User: The target is the bacterial ribonuclease VapC.

Target sequence: MIVLLASTVLIDVLRARANRRAQLAELVEGGHTLATTALNIGEVYAGMRPGEEAKTEAFLSGLECYPITAAIARRAGSLKGKWAQKGRTLTLADMLVAATALEHDLTLMTDNRKDFPVAGLHLLP

Starting binder: MSEKKKKKRRLIEVLRRKKEIYDRKGRTRAAKREVLLALLDFLIEFDDDDDPDNYAENEEIDELLR

Model: Every structure and binding outcome here is predicted by computation, not measured.

User: With the starting binder as the reference, what verdict would you give its mutations L36K and L43W?

Model: Unfavourable; predicted binding goes down. In the reference, binder Leu36 rests against target Phe59, while binder Leu43 lies along target Arg21 and hydrogen-bonds to it through the backbone. The mutant has no reliable placement. Lysine may bring charge into a greasy patch, though the bulky tryptophan could also contribute.

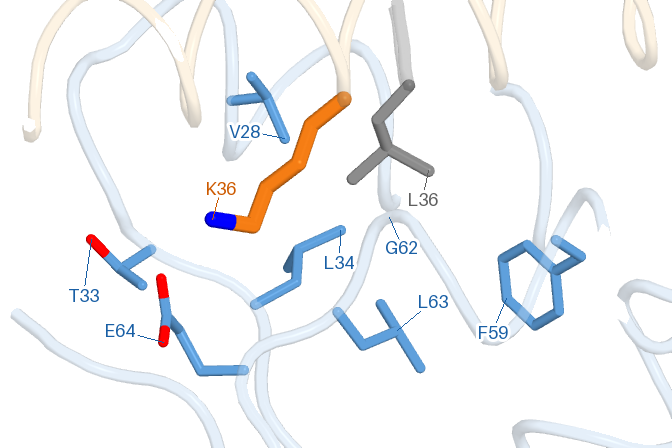
L36K near target Val28, Leu34 and Phe59, with the old side chain gray, the new one orange and target residues blue. In every panel, a dashed line is a polar contact in that particular model; the description keeps to bonds found in a majority of the models.

User: Rate R33E with L36P: helps, hurts, or neutral?

Model: Hurts, by prediction. Binder Arg33 and Leu36, both in helix 2, normally meet target Val28 and Phe59 respectively. No convincing complex forms with the mutations. Proline probably disturbs the helix, and glutamate reverses a charge, but their effects cannot be separated.

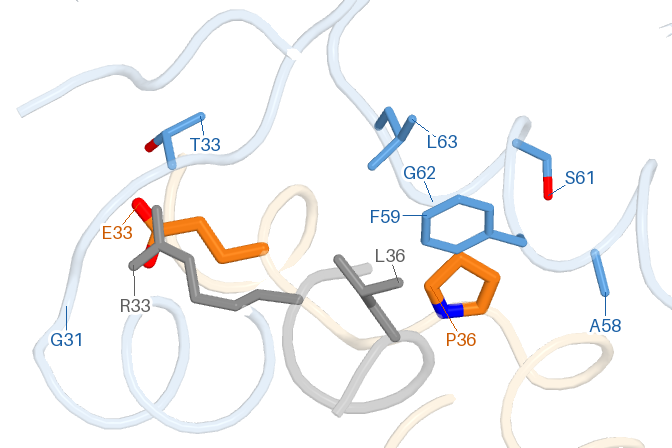
L36P and R33E laid onto the reference pose, near target Gly31, Thr33 and Phe59.

User: Would dropping L36I with L43I mean missing a better binder?

Model: No, drop it; modelled binding declines. The leucines' contacts with target Phe59 and Arg21 give way to an uncertain pose. Isoleucine is just as hydrophobic but branches closer to the backbone, so shape seems to matter at one or both sites.

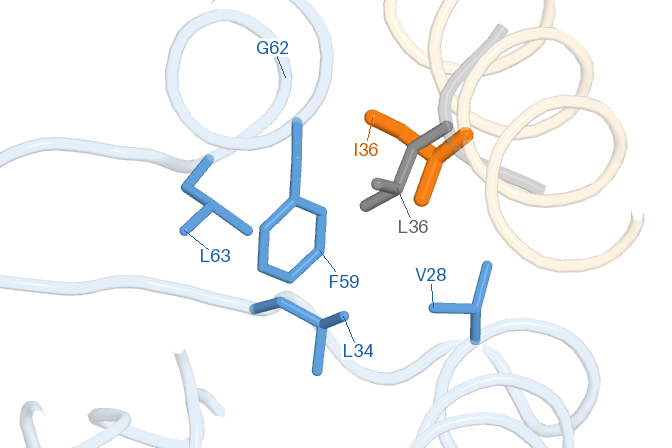
L36I beside target Val28, Leu34 and Phe59.

User: Good or bad for binding: L37P with L40I?

Model: Bad, the prediction says. Binder Leu37 covers target Ala25, Val28 and Glu29, and binder Leu40 sits on target Leu24 and Ala25. The mutant cannot be placed with confidence. Proline lacks the backbone hydrogen a helix needs, and isoleucine may fit this target helix poorly.

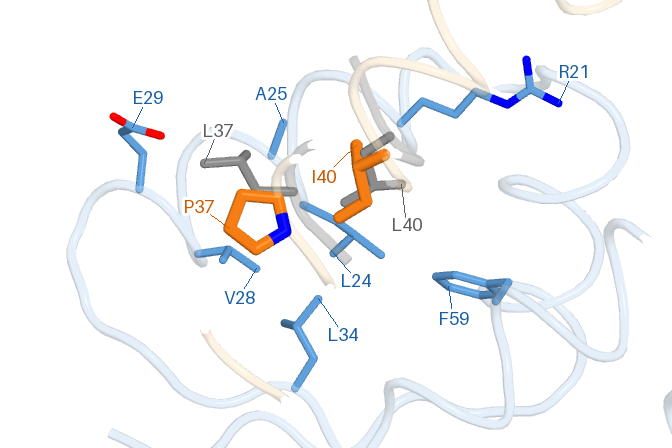
L40I and L37P facing target Leu24, Ala25, Val28 and Glu29.

User: What is your verdict on L39W with L65K?

Model: Unfavourable; binding is expected to fall. Binder Leu39 touches target Ala58 and Phe59, and binder Leu65 reaches the same alanine from helix 3. The new contacts are unresolved, but added bulk or charge could spoil this shared nonpolar patch.

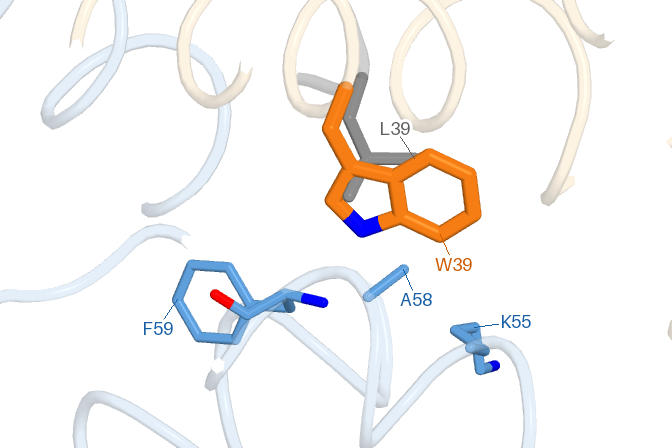
L39W near target Lys55, Ala58 and Phe59.

User: How do you rate L43Y with D62Y?

Model: It helps predicted binding greatly and becomes the reference. Binder Tyr43 keeps leucine's contacts with target Arg21, adds target Val13, Lys55 and Phe59, and hydrogen-bonds to that lysine's backbone. Binder Tyr62 spans target Ala54 and Lys55, where aspartate met only the alanine. Binder Glu63 and Arg66 also reach that alanine. Broader packing plausibly explains the gain, though neither mutation is isolated.

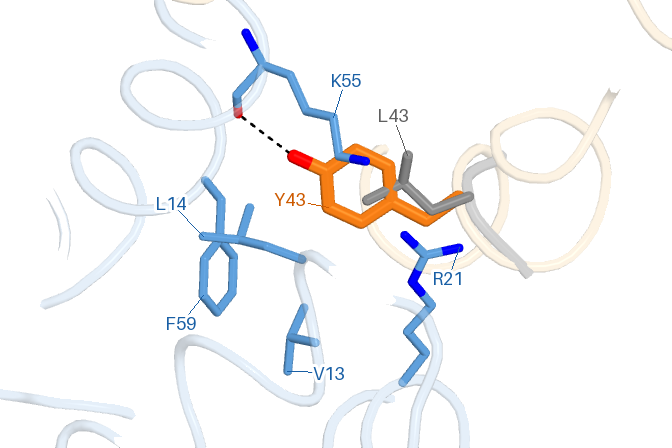
L43Y among target Val13, Arg21, Lys55 and Phe59.

User: If I skip R33T with L65A, do I miss a better binder?

Model: No; computed binding declines. Binder Arg33 lies against target Val28 and hydrogen-bonds to its backbone, whereas threonine only grazes it. Binder Ala65 likewise keeps little of leucine's contact with target Ala58. Both replacements seem too short. Binder Asp41 also ends up near target Glu29, where like charges may repel.

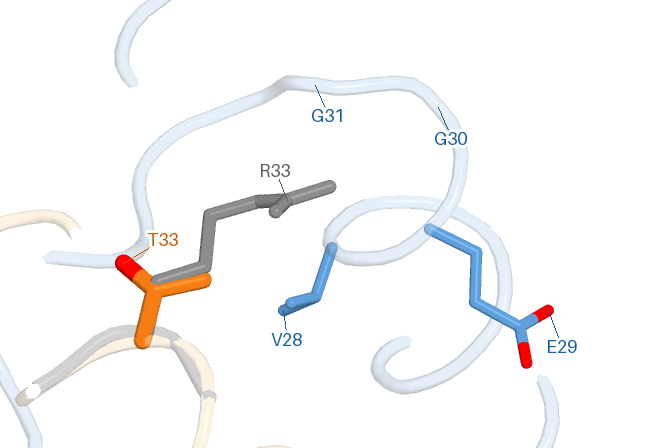
R33T beside target Val28, Glu29 and Gly31.

User: Is L39F with L40V good or bad for binding?

Model: Bad, with a large predicted loss. Binder Leu39 contacts target Ala58 and Phe59, and binder Leu40 contacts target Leu24 and Ala25. Enlarging one while shortening the other leaves no dependable pose, perhaps because helix 2 no longer matches the surface.

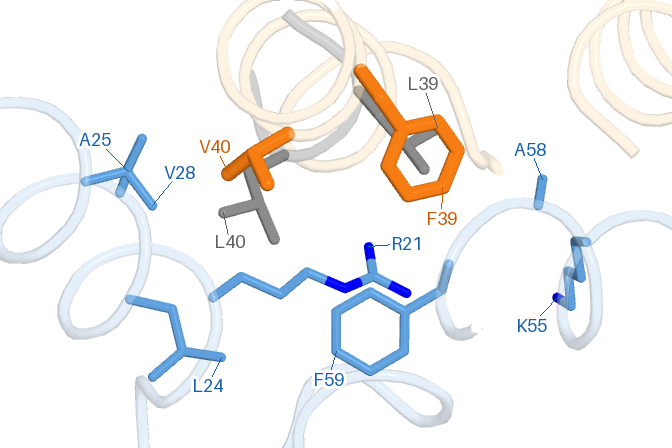
L40V and L39F near target Leu24, Ala25, Ala58 and Phe59.

User: What verdict would you give N58L with Y62L?

Model: Favourable; predicted binding goes up, making this the reference. Binder Asn58 has no consistent partner, but leucine there leans on target Lys55. Binder Leu62 keeps target Ala54 and trades target Lys55 for Glu57 and Ala58. Leucines may suit the alanines and the carbon stems of the charged residues. Elsewhere, binder Asp48 gains a salt bridge to target Lys55, while binder Arg29 loses one to target Glu64.

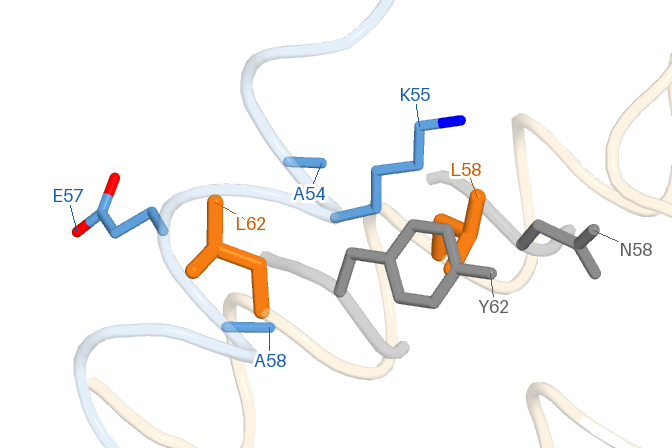
Y62L and N58L facing target Ala54, Lys55, Glu57 and Ala58.

User: Does I44W with L62M help, hurt, or do neither?

Model: It hurts badly in the prediction. Binder Ile44 sits against target Arg21 and Ala22, and binder Leu62 against target Ala54, Glu57 and Ala58. The mutant finds no trustworthy arrangement. Tryptophan may be too large, although methionine could share the blame.

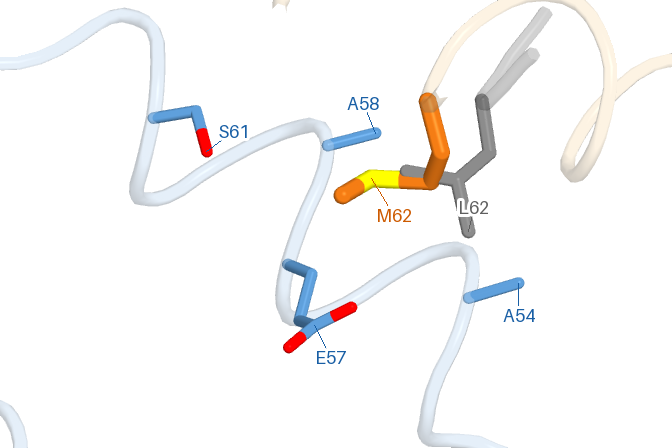
L62M near target Ala54, Glu57, Ala58 and Ser61.

User: Would leaving out L36T with Y43D cost me a better binder?

Model: No, leave it out; expected binding falls sharply. Binder Leu36 nestles among target Val28, Leu34, Phe59 and Gly62, while binder Tyr43 bridges target Arg21 and Lys55. The mutant's placement is uncertain. Aspartate might seem suited to those positive neighbours, but these small polar replacements probably sacrifice too much packing.

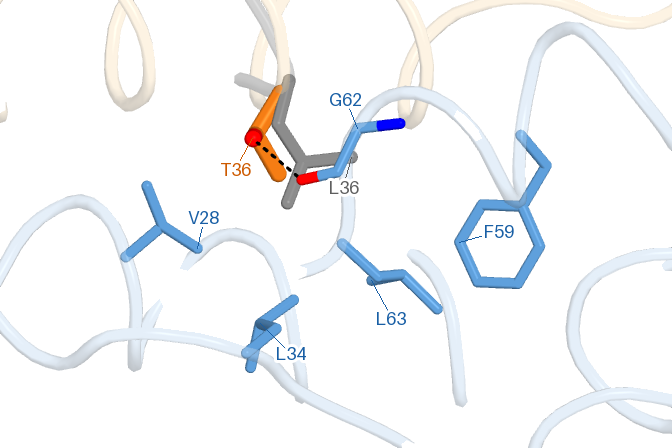
L36T among target Val28, Leu34, Phe59 and Gly62.

User: Good or bad: L40V with L62F?

Model: Bad; modelled binding is far weaker, with no clear pose. Binder Leu40 normally reaches target Leu24, Ala25 and Phe59, and valine may fall short. Phenylalanine may also fit target Ala54, Glu57 and Ala58 less well than leucine. Both designs containing L40V fare badly, but each carries a second mutation.

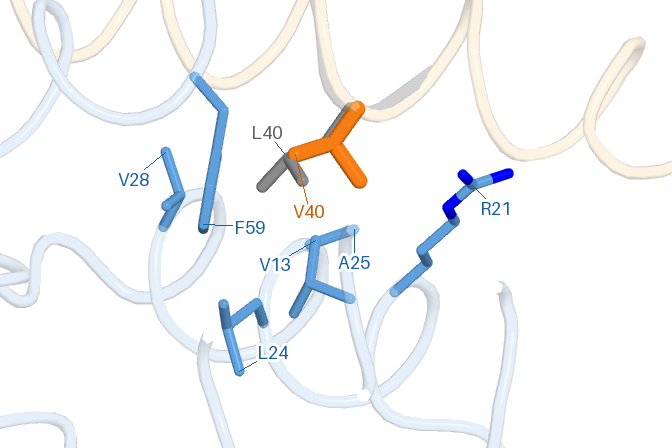
L40V near target Leu24, Ala25 and Phe59.

User: Your verdict on D49E with A56D?

Model: Neutral; predicted binding is about flat, so the reference stays. Neither binder position 49, in a loop, nor 56, in helix 3, holds a lasting target contact before or after, which probably explains the tolerance. Binder Arg33 picks up contact with target Val28 without evident benefit.

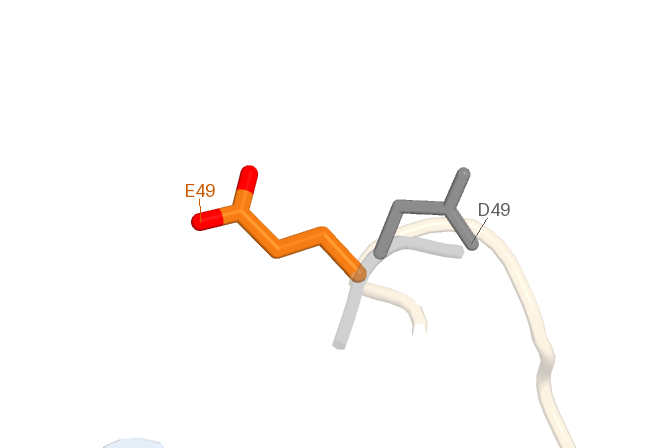
D49E, with no target residue close enough to draw.

User: Rate D41A with Y43T.

Model: It hurts computed binding severely, and the complex is unresolved. Binder Asp41 only brushes target Ala25, whereas binder Tyr43 packs and hydrogen-bonds with target Arg21 and Lys55. That makes the short, branched threonine the likelier cause, though the pair cannot prove it.

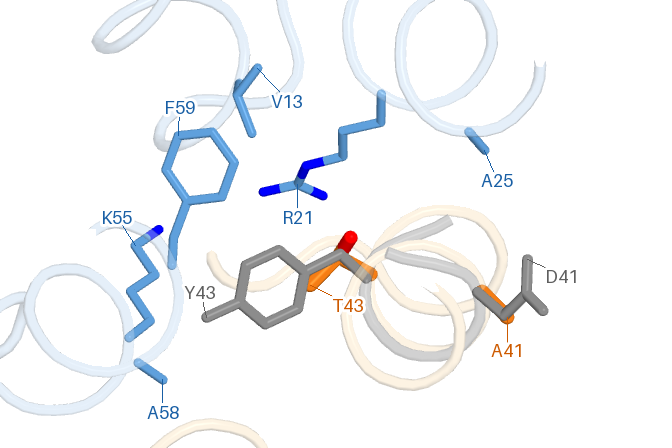
Y43T and D41A near target Arg21, Ala25 and Lys55.

User: Would I miss a better binder by dropping L37Y with L58F?

Model: No; predicted binding declines. Binder Tyr37 adds target Val28 to leucine's partners, Ala25 and Glu29, and binder Phe58 touches target Ala54 as well as Lys55. However, binder Leu39 loses target Phe59, binder Ile44 loses target Ala22, and binder Asp48 loses its salt bridge to target Lys55. The rings may gain local contact at the expense of the wider fit.

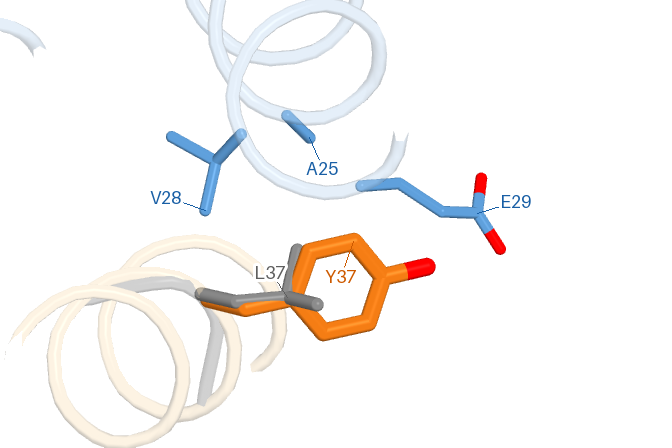
L37Y facing target Ala25, Val28 and Glu29.

User: Good or bad for binding: L37M with L62D?

Model: Bad, by a wide predicted margin. Binder Met37 exchanges target Ala25 for Val28, and binder Asp62 keeps target Ala54 and Glu57 but loses Ala58. Binder Leu40 also parts from target Phe59, and binder Asp48 no longer pairs with target Lys55. Aspartate plausibly both weakens packing and repels the nearby glutamate.

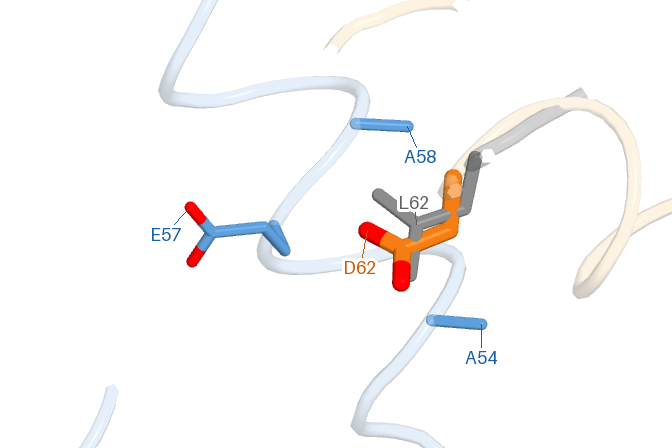
L62D beside target Ala54, Glu57 and Ala58.

User: What verdict goes to Y43L with F46M?

Model: Favourable; predicted binding rises greatly, and this becomes the reference. Binder Leu43 keeps the packing and backbone hydrogen bond with target Arg21 but gives up tyrosine's contacts with target Lys55. Binder Met46, like the phenylalanine before it, only skims target Arg21, and binder Asp48 gains contact with target Ala16. These contacts do not explain so large a gain, but tyrosine is evidently dispensable in this setting.

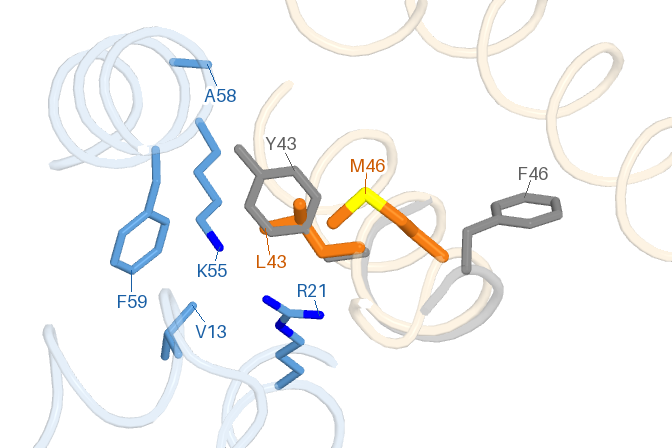
Y43L and F46M near target Val13, Arg21, Lys55 and Phe59.

User: Rate K32F with Y55N: helps, hurts, or neutral?

Model: Hurts, with a steep modelled decline. Binder Lys32 touches target Gly62, hydrogen-bonds to the backbone of target Leu63 and forms a salt bridge with target Glu64. Phenylalanine retains only the glycine contact, and binder Leu36 loses target Phe59. Binder position 55 hardly meets target Gly51 either way, so lysine's lost polar interactions are the likelier cause.

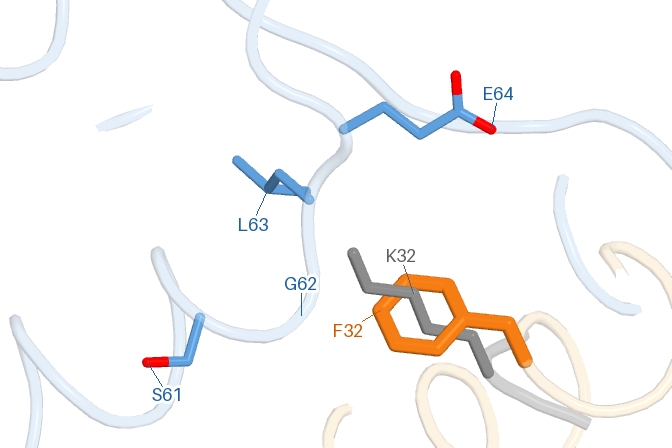
K32F beside target Gly62, Leu63 and Glu64.

User: Which design is best overall?

Model: The one carrying F46M, N58L and D62L relative to the start, with position 43 back at leucine. It is predicted to bind far better than the starting binder.

Its sequence: MSEKKKKKRRLIEVLRRKKEIYDRKGRTRAAKREVLLALLDFLIEMDDDDDPDNYAELEEILELLR

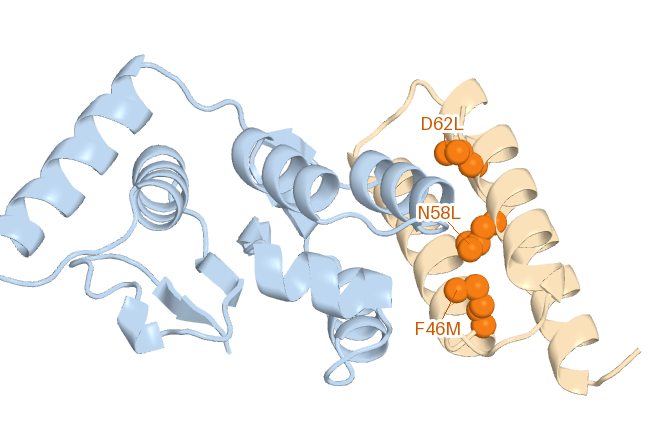
The whole final complex, with the target pale blue, the binder pale orange and side chains that differ from the start as orange spheres.

User: What does this target want from a binder?

Model: The predictions favour a leucine-rich face on helix 2. Binder Leu36, Leu39 and Leu40 surround target Phe59, while binder Leu37, Leu43 and Ile44 follow the target helix from Arg21 to Glu29. Binder position 43 also accepts tyrosine, though leucine paired with Met46 ranks higher. On helix 3, they favour leucines at 58, 62 and 65, covering target Ala54, Lys55, Glu57 and Ala58.

Around that core, the favoured design has complementary charges: binder Lys32 and Arg29 for target Glu64, binder Asp48 for target Arg21 and Lys55, and binder Arg66 for target Glu57. Binder Arg33 supplies the reach to target Val28 and Thr33.

The predictions argue against prolines in helix 2, charged or small polar residues in the core, and swapping core leucines for valine or isoleucine. Most designs that add aromatic bulk also lose ground. Because the mutations come in pairs, each single-position preference remains an inference.